# Fitting a minibinder to a methionine-rich DUF1579 surface

How does a small protein grip a surface of flexible methionines and aromatic rings, with charged groups scattered among them? It has to cover the greasy parts without burying polar groups that lack partners. Here a 65-residue minibinder faces that problem on a DUF1579 domain-containing protein from unclassified Planctomycetota. All structures and binding outcomes are computed predictions, and none has been measured.

Target sequence: MDSHMPAPGPLHQRLGALTGHWAGPEHMQPSPWSPEPQTRRGAIRGRMLDGFFVITEYEQTDDSGAVTFRGHGVYSVDPETDECLMYWFDSMGGKGGTARGGFDGNRLVFENSSPMGKHRYAYTFEDGLTVFEMAMAPEGGEWTTLMRGEYAAVD

Starting binder: MKKKPKTVFDRIAEMVKDMDKEELRKLLDESEPMGVFLVELIVPPLSGKYSGMTAFELARYLYSN

This is the structural model for those sequences.
């Protein structure tokens, strides 16, 4: 065995919680100009690439079943810092984005920022249920959840 | 008298109201993965005269020449 070969570690293994097929309702935060609750459905398919990366495909549909959004995520561990990494690209057609974070118990939290403030993307893993929350905190302000998805395992 | 807190939606509306196309596109780029929600949150205040567009159509416009 070559002891100089990099190998996946415990954190890479923990990212495996993102693998599999997950689907369920997504709830959008009401806004002043869209005060009624809005829901969509999300589906996430995740697979492991060589033990180092989780590759996800995300699809969101509206009540008619029409696809409203697609995304592609790559999750890994920074070998220098042991932080978890998220790379994200989607059907909005932009240049993609990144966030960094880690586990706190059964919760995987990523954060980044923009001119609008701090952004948080959190996965909570419970038996047969994955909860995703996207939140923002303006400078000097409190966190507001903008979207919450509740996904069950699908065969 | 309590000061009314500024919501995230108030901040978004104030930030984008005077932005041109290029500034909006840059904001969306810098806000990923949150960008999809930004399009849906800013389309109503910006596209009053463009009310026939979906969020996706507006995003495509912002990323076009």
């Amino acid at each position: 065995m070559d002891s100089h070969m990099p190998a996946p570690g415990p954190l890479h293994q923990r990212l495996g919680a993102l693998t599999g097929h997950w689907a369920g309702p997504e709830h959008m935060q009401p806004s002043p100009w869209s005060p009624e609750p809005q829901t969509r459905r999300g589906a996430i398919r995740g697979r492991m690439l060589d033990g180092f990366f989780v590759i996800t495909e995300y699809e969101q549909t509206d009540d008619s079943g029409a696809v409203t959004f697609r995304g592609h995520g790559v999750y890994s561990v920074d070998p220098e810092t042991d932080e978890c990494l998220m790379y994200w690209f989607d059907s909005m057609g932009g240049k993609g984005g990144t966030a960094r974070g880690g586990f706190d118990g059964n919760r995987l939290v990523f954060e980044n920022s923009s001119p609008m403030g701090k952004h948080r993307y959190a996965y909570t893993f419970e038996d047969g249920l994955t909860v995703f929350e996207m939140a923002m905190a303006p400078e000097g302000g409190e966190w507001t959840t903008l979207m919450r998805g509740e996904y069950a395992a699908v065969d | 008298m309590k000061k009314k807190p500024k919501t995230v939606f108030d901040r978004i509306a104030e930030m984008v109201k005077d932005m041109d196309k290029e500034e909006l596109r840059k904001l969306l780029d810098e806000s990923e993965p949150m960008g999809v929600f930004l399009v849906e949150l800013i389309v109503p205040p910006l596209s009053g005269k463009y009310s026939g567009m979906t969020a996706f159509e507006l995003a495509r416009y912002l990323y076009s020449n």

Each trial alters the parent sequence, meaning the best design so far. Substitutions are always in the binder.

## Helix 3 and the loop before it

Does the V36→Y variant lose affinity for the target? No, it is predicted to gain affinity. In helix 3, tyrosine lies against target F69 and M92, just as valine does. The partners are unchanged, but a broad ring probably covers them better. Y36 joins the parent sequence.

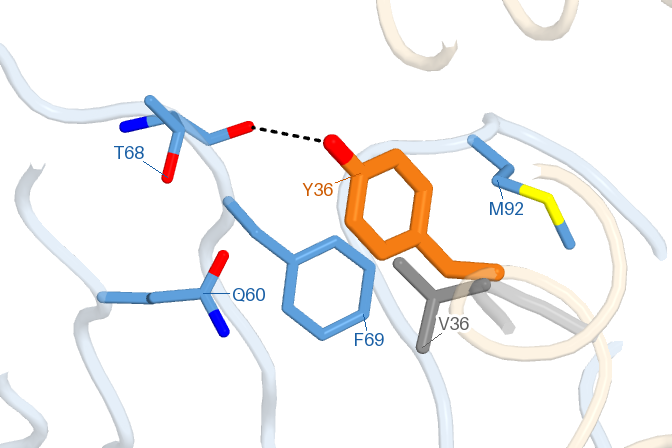
V36→Y beside target Q60, T68, F69 and M92, with the old side chain gray, the new one orange and target residues blue. In every panel, a dashed line is a polar contact in that particular model; the text goes by what most predictions agree on, which may be fewer bonds.

Is binding up, down or flat after Y36→I? Down, in the prediction. Isoleucine still reaches target F69 and M92, yet like valine it ranks below tyrosine, suggesting that this patch prefers a ring to a branched aliphatic group. Y36 stays.

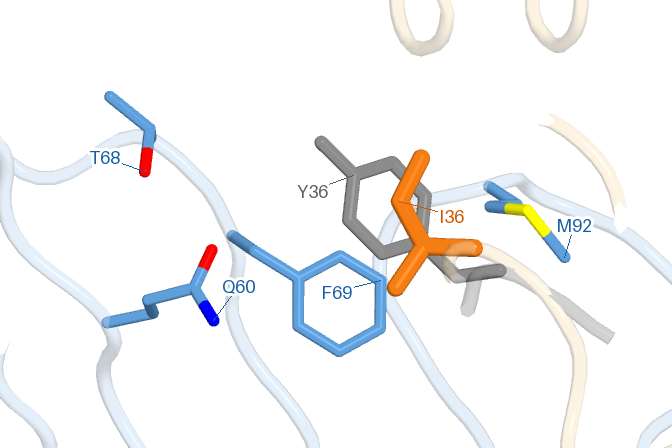
Y36→I beside target Q60, T68, F69 and M92.

How does M34→N affect binding? It impairs predicted binding. From the loop, methionine touches target H119, Y121, M134, A135, M136 and L146. Asparagine hydrogen-bonds to H119 and Y121 but loses the rest, while binder Y36 gains a hydrogen bond to target Q60. These bonds apparently cannot replace the nonpolar packing, so M34 stays.

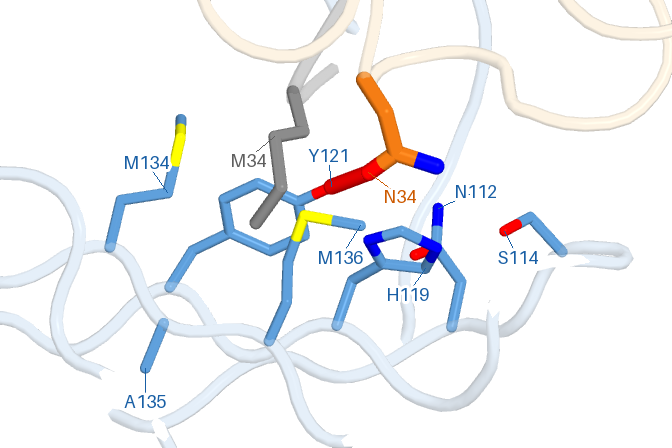
M34→N among target H119, Y121, M134, A135 and M136.

## Helix 2 and its neighbours

Is complex formation favoured by L27→G with E40→P? It is strongly disfavoured in the model, which finds no reliable pose. In the parent sequence, L27 of helix 2 covers target P115 and M116, and E40 of helix 3 forms a salt bridge with target R40. Both side chains go, and glycine and proline tend to destabilise helices. Either substitution could be responsible, and neither is kept.

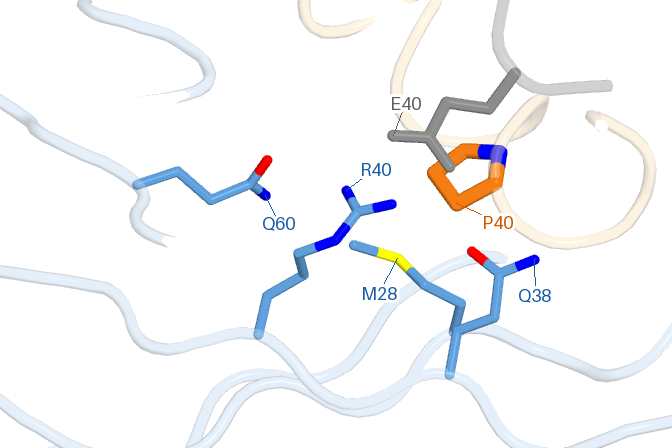
E40→P near target M28, Q38, R40 and Q60, with the variant laid onto the earlier pose.

Does D29→Q with V39→E cost affinity? Yes, predicted affinity falls. In helix 2, position 29 trades target K95 for G94, giving up a negative charge beside a lysine. Position 39 only grazes target M92 either way. Binder E30 and E32 also lose contacts, though P33 and Y36 gain some. The cause cannot be separated, and the pair is dropped.

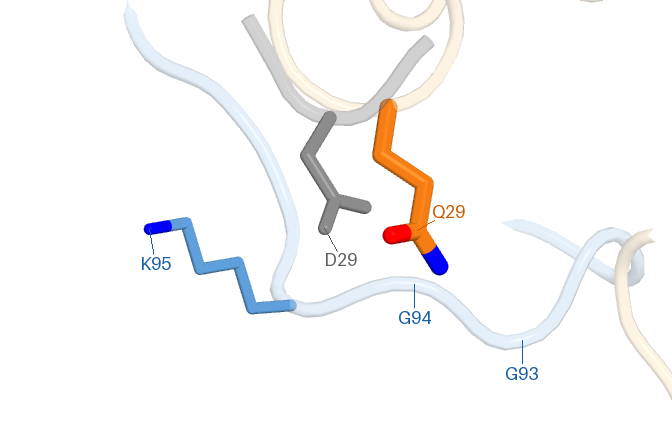
D29→Q beside target G93, G94 and K95.

## Around the target's M92 loop

Which way does binding move after G35→S with Y63→H? Down, by prediction. Serine at the start of helix 3 only brushes target D90 and M92. In helix 4, Y63 rests on target M92 and G94; histidine keeps G94 but exchanges the M92 packing for a backbone hydrogen bond. Binder M34 also loses target M136. Reduced packing may outweigh new polar contacts, including those of Y36, and neither substitution is kept.

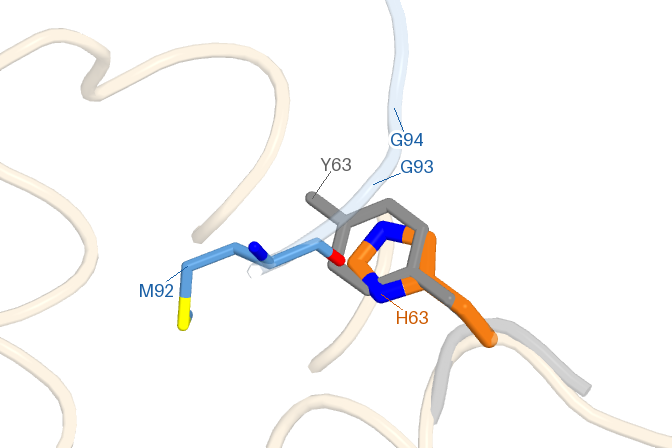
Y63→H beside target M92, G93 and G94.

What becomes of binding with M34→E and L41→I? It is predicted to be greatly impaired, with no trustworthy pose. Glutamate puts a charge where methionine fills a largely nonpolar pocket, a plausible cause. However, L41 in helix 3 touches target L146, and isoleucine could disturb that too. Both are discarded.

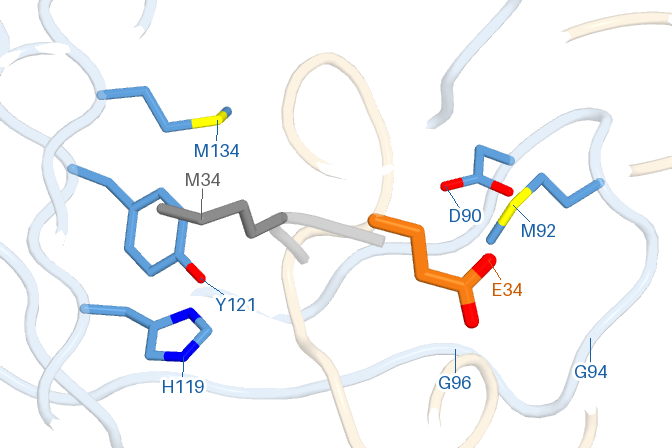
M34→E near target H119, Y121, M134 and the M92 loop, with the variant laid onto the earlier pose.

Does L28→H favour or disfavour the complex? The model disfavours it. Both side chains merely skim target M92 from helix 2, so local contacts explain little. Elsewhere, binder R11 gains a backbone partner in target E139, but the E40 salt bridge and L41 packing vanish, hinting at a shifted fit. L28 stays.

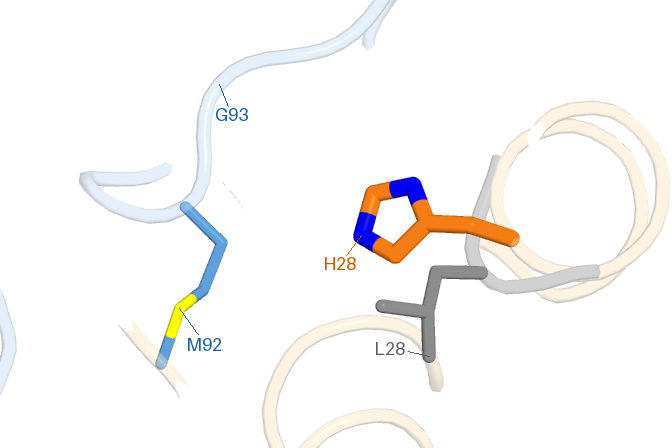
L28→H beside target M92 and G93.

## Beside the target's M116 and T68

Does the variant with S31→Q and F56→Y lose affinity? Yes, as modelled, and its pose is uncertain. S31 in helix 2 lightly touches target S114, M116, H119 and Y121, while F56 in helix 4 grazes target T68. Glutamine may crowd the space serine occupies, but the contacts cannot settle this. Neither is retained.

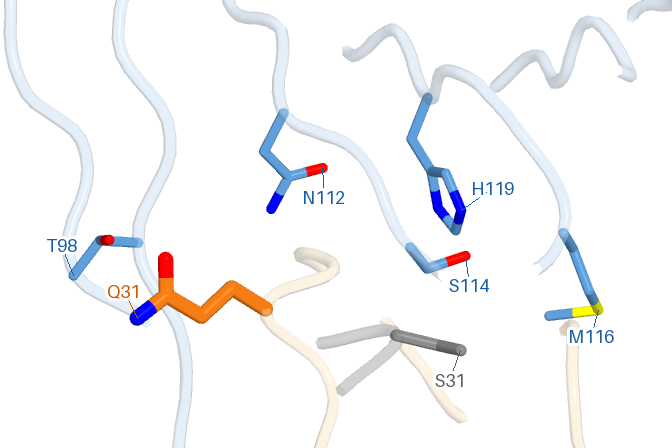
S31→Q near target N112, S114, M116 and H119, with the variant laid onto the earlier pose.

Does binding rise, fall or hold after E30→N with L38→R? It falls steeply in the prediction, leaving no dependable pose. In the parent sequence, E30 in helix 2 meets target P115, and L38 in helix 3 meets target M116. Burying arginine's charge against methionine could be costly, though its effect is not isolated. Both are dropped.

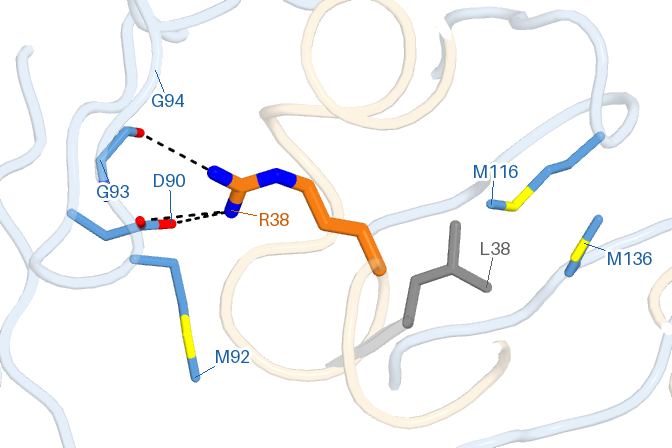
L38→R near target D90, M92, M116 and M136.

## The target's W33 and the outer helices

What is the binding outcome of P45→G? Predicted binding is impaired. Proline, in the loop after helix 3, leans on target W33, which glycine hardly reaches. Binder P33 also loses target M86. The proline ring probably supplies both surface and stiffness, and it stays.

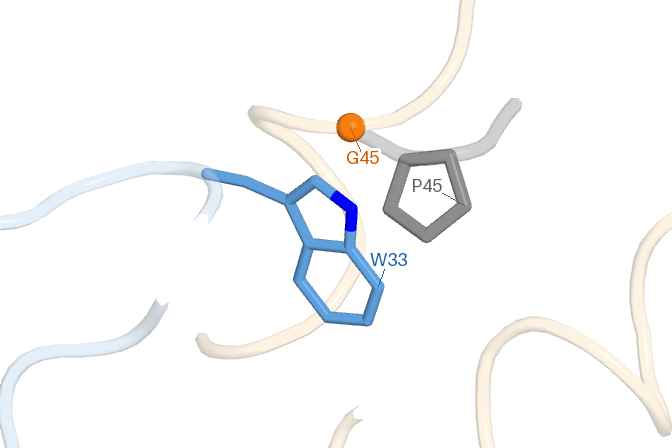
P45→G beside target W33.

Is the complex favoured by P44→E with F56→M? Yes, the prediction favours it. At the end of helix 3, glutamate keeps proline's contact with target W33. Methionine at 56 extends a light touch on target T68 to F69 and S91. These small differences do not clearly explain the gain. Both enter the parent sequence.

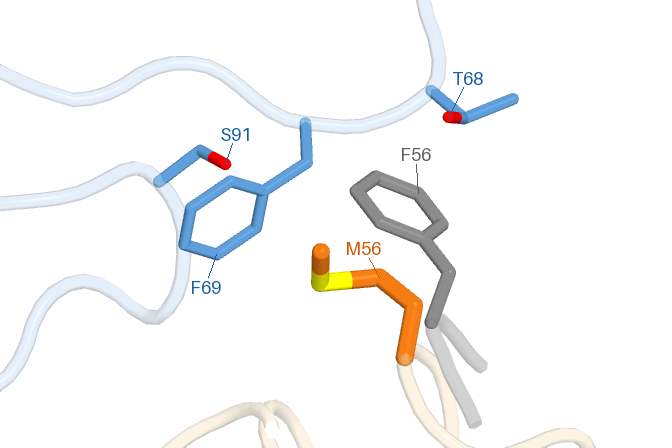
F56→M beside target T68, F69 and S91.

Is affinity lost with R11→F and M15→Y? No, predicted affinity rises. In helix 1 of the parent sequence, R11 touches only target P138, whereas phenylalanine also reaches M116 and M136. Tyrosine keeps methionine's partners, target P115 and M116. Rings plausibly suit this proline and methionine surface, though the credit cannot be divided. Both are carried forward.

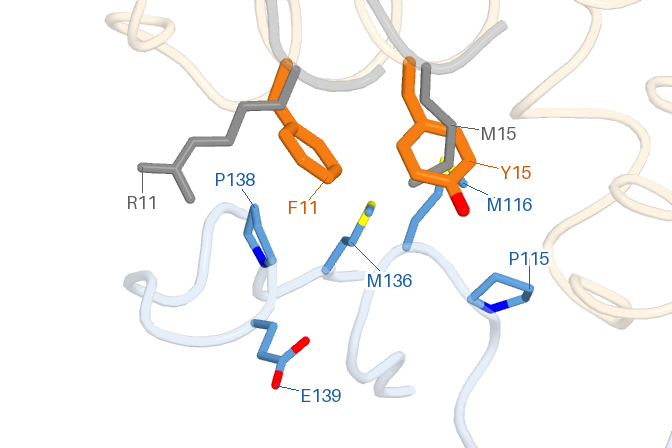
R11→F and M15→Y beside target P115, M116, M136 and P138.

## The central pocket and its rim

Up, down or flat after D10→W with M34→E? Far down, by prediction, with no credible pose. D10 in helix 1 scarcely meets target P32 and W33, while M34 fills the pocket by target Y121 and M134. Both variants carrying E34 fare very poorly, which points to the buried charge, although it is never tested alone. The pair is discarded.

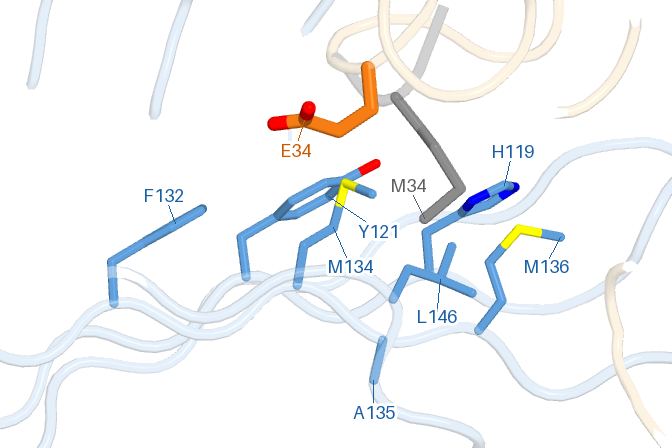
M34→E among target H119, Y121, M134, M136 and L146.

How does binding respond to E32→Q with F37→L? It improves in the model. Loop residue E32 sits near the like charge of target D90. Glutamine hydrogen-bonds to D90 instead, keeping the contacts with target G96 and N112. In helix 3, leucine retains target M28, M134 and M147 and adds L146. Binder M34 gains target A135 but loses M136 and its backbone bond to Y121. Relieved repulsion and better packing could each contribute, and both substitutions are kept.

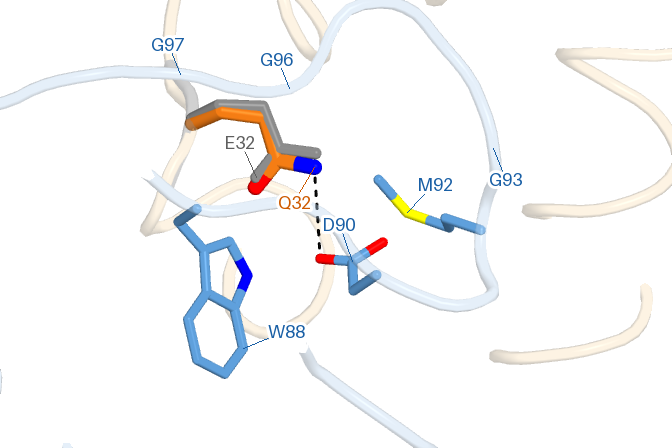
E32→Q beside target W88, D90, M92 and G96.

Is complex formation favoured or disfavoured by P45→A with Y63→R? Disfavoured, as computed. Alanine still touches target W33. Arginine, like histidine earlier, swaps packing on target M92 for a backbone hydrogen bond, and it shifts from target G94 to G93. Binder M34 and L37 also lose some packing, despite gains elsewhere. Either substitution may be responsible, and neither is kept.

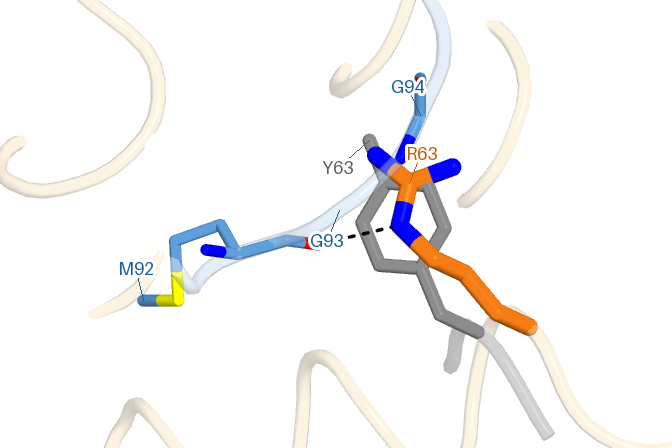
Y63→R beside target M92, G93 and G94.

## What this target wants

The best design carries R11→F, M15→Y, E32→Q, V36→Y, F37→L, P44→E and F56→M. It has a confidently modelled interface and far better predicted binding than the start.

Final binder: MKKKPKTVFDFIAEYVKDMDKEELRKLLDESQPMGYLLVELIVEPLSGKYSGMTAMELARYLYSN

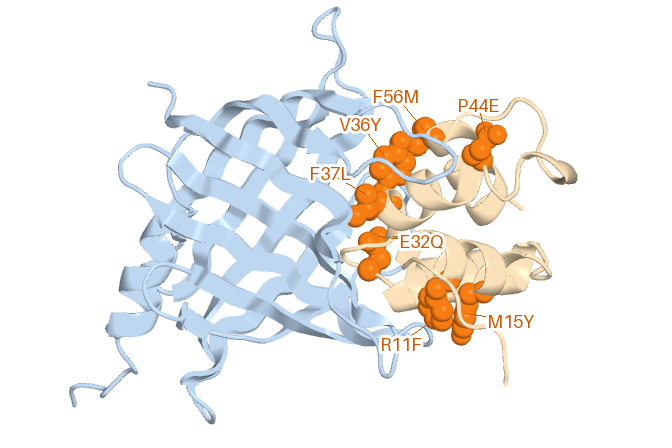
The final complex, with the target pale blue, the binder pale orange and side chains that differ from the start as orange spheres.

The predictions favour a nonpolar centre: binder M34 in the pocket by target Y121 and M134, flanked by P33 and L37. Single substitutions support methionine at 34, tyrosine at 36 against target F69 and M92, leucine at 28, and proline at 45 against target W33.

Paired substitutions suggest, less firmly, aromatic rings at binder positions 11 and 15 near target M116, a neutral amide at 32 facing target D90, and tyrosine at 63 over target M92. Binder F9, L27, L38 and L41 supply further modelled packing, and E40 pairs with target R40.

The predictions argue against polar or charged groups at 34 and, more tentatively, against charge at 38 or glycine and proline at helical contact positions. On this surface, a hydrogen bond gained at the expense of nonpolar packing appears to be a poor trade.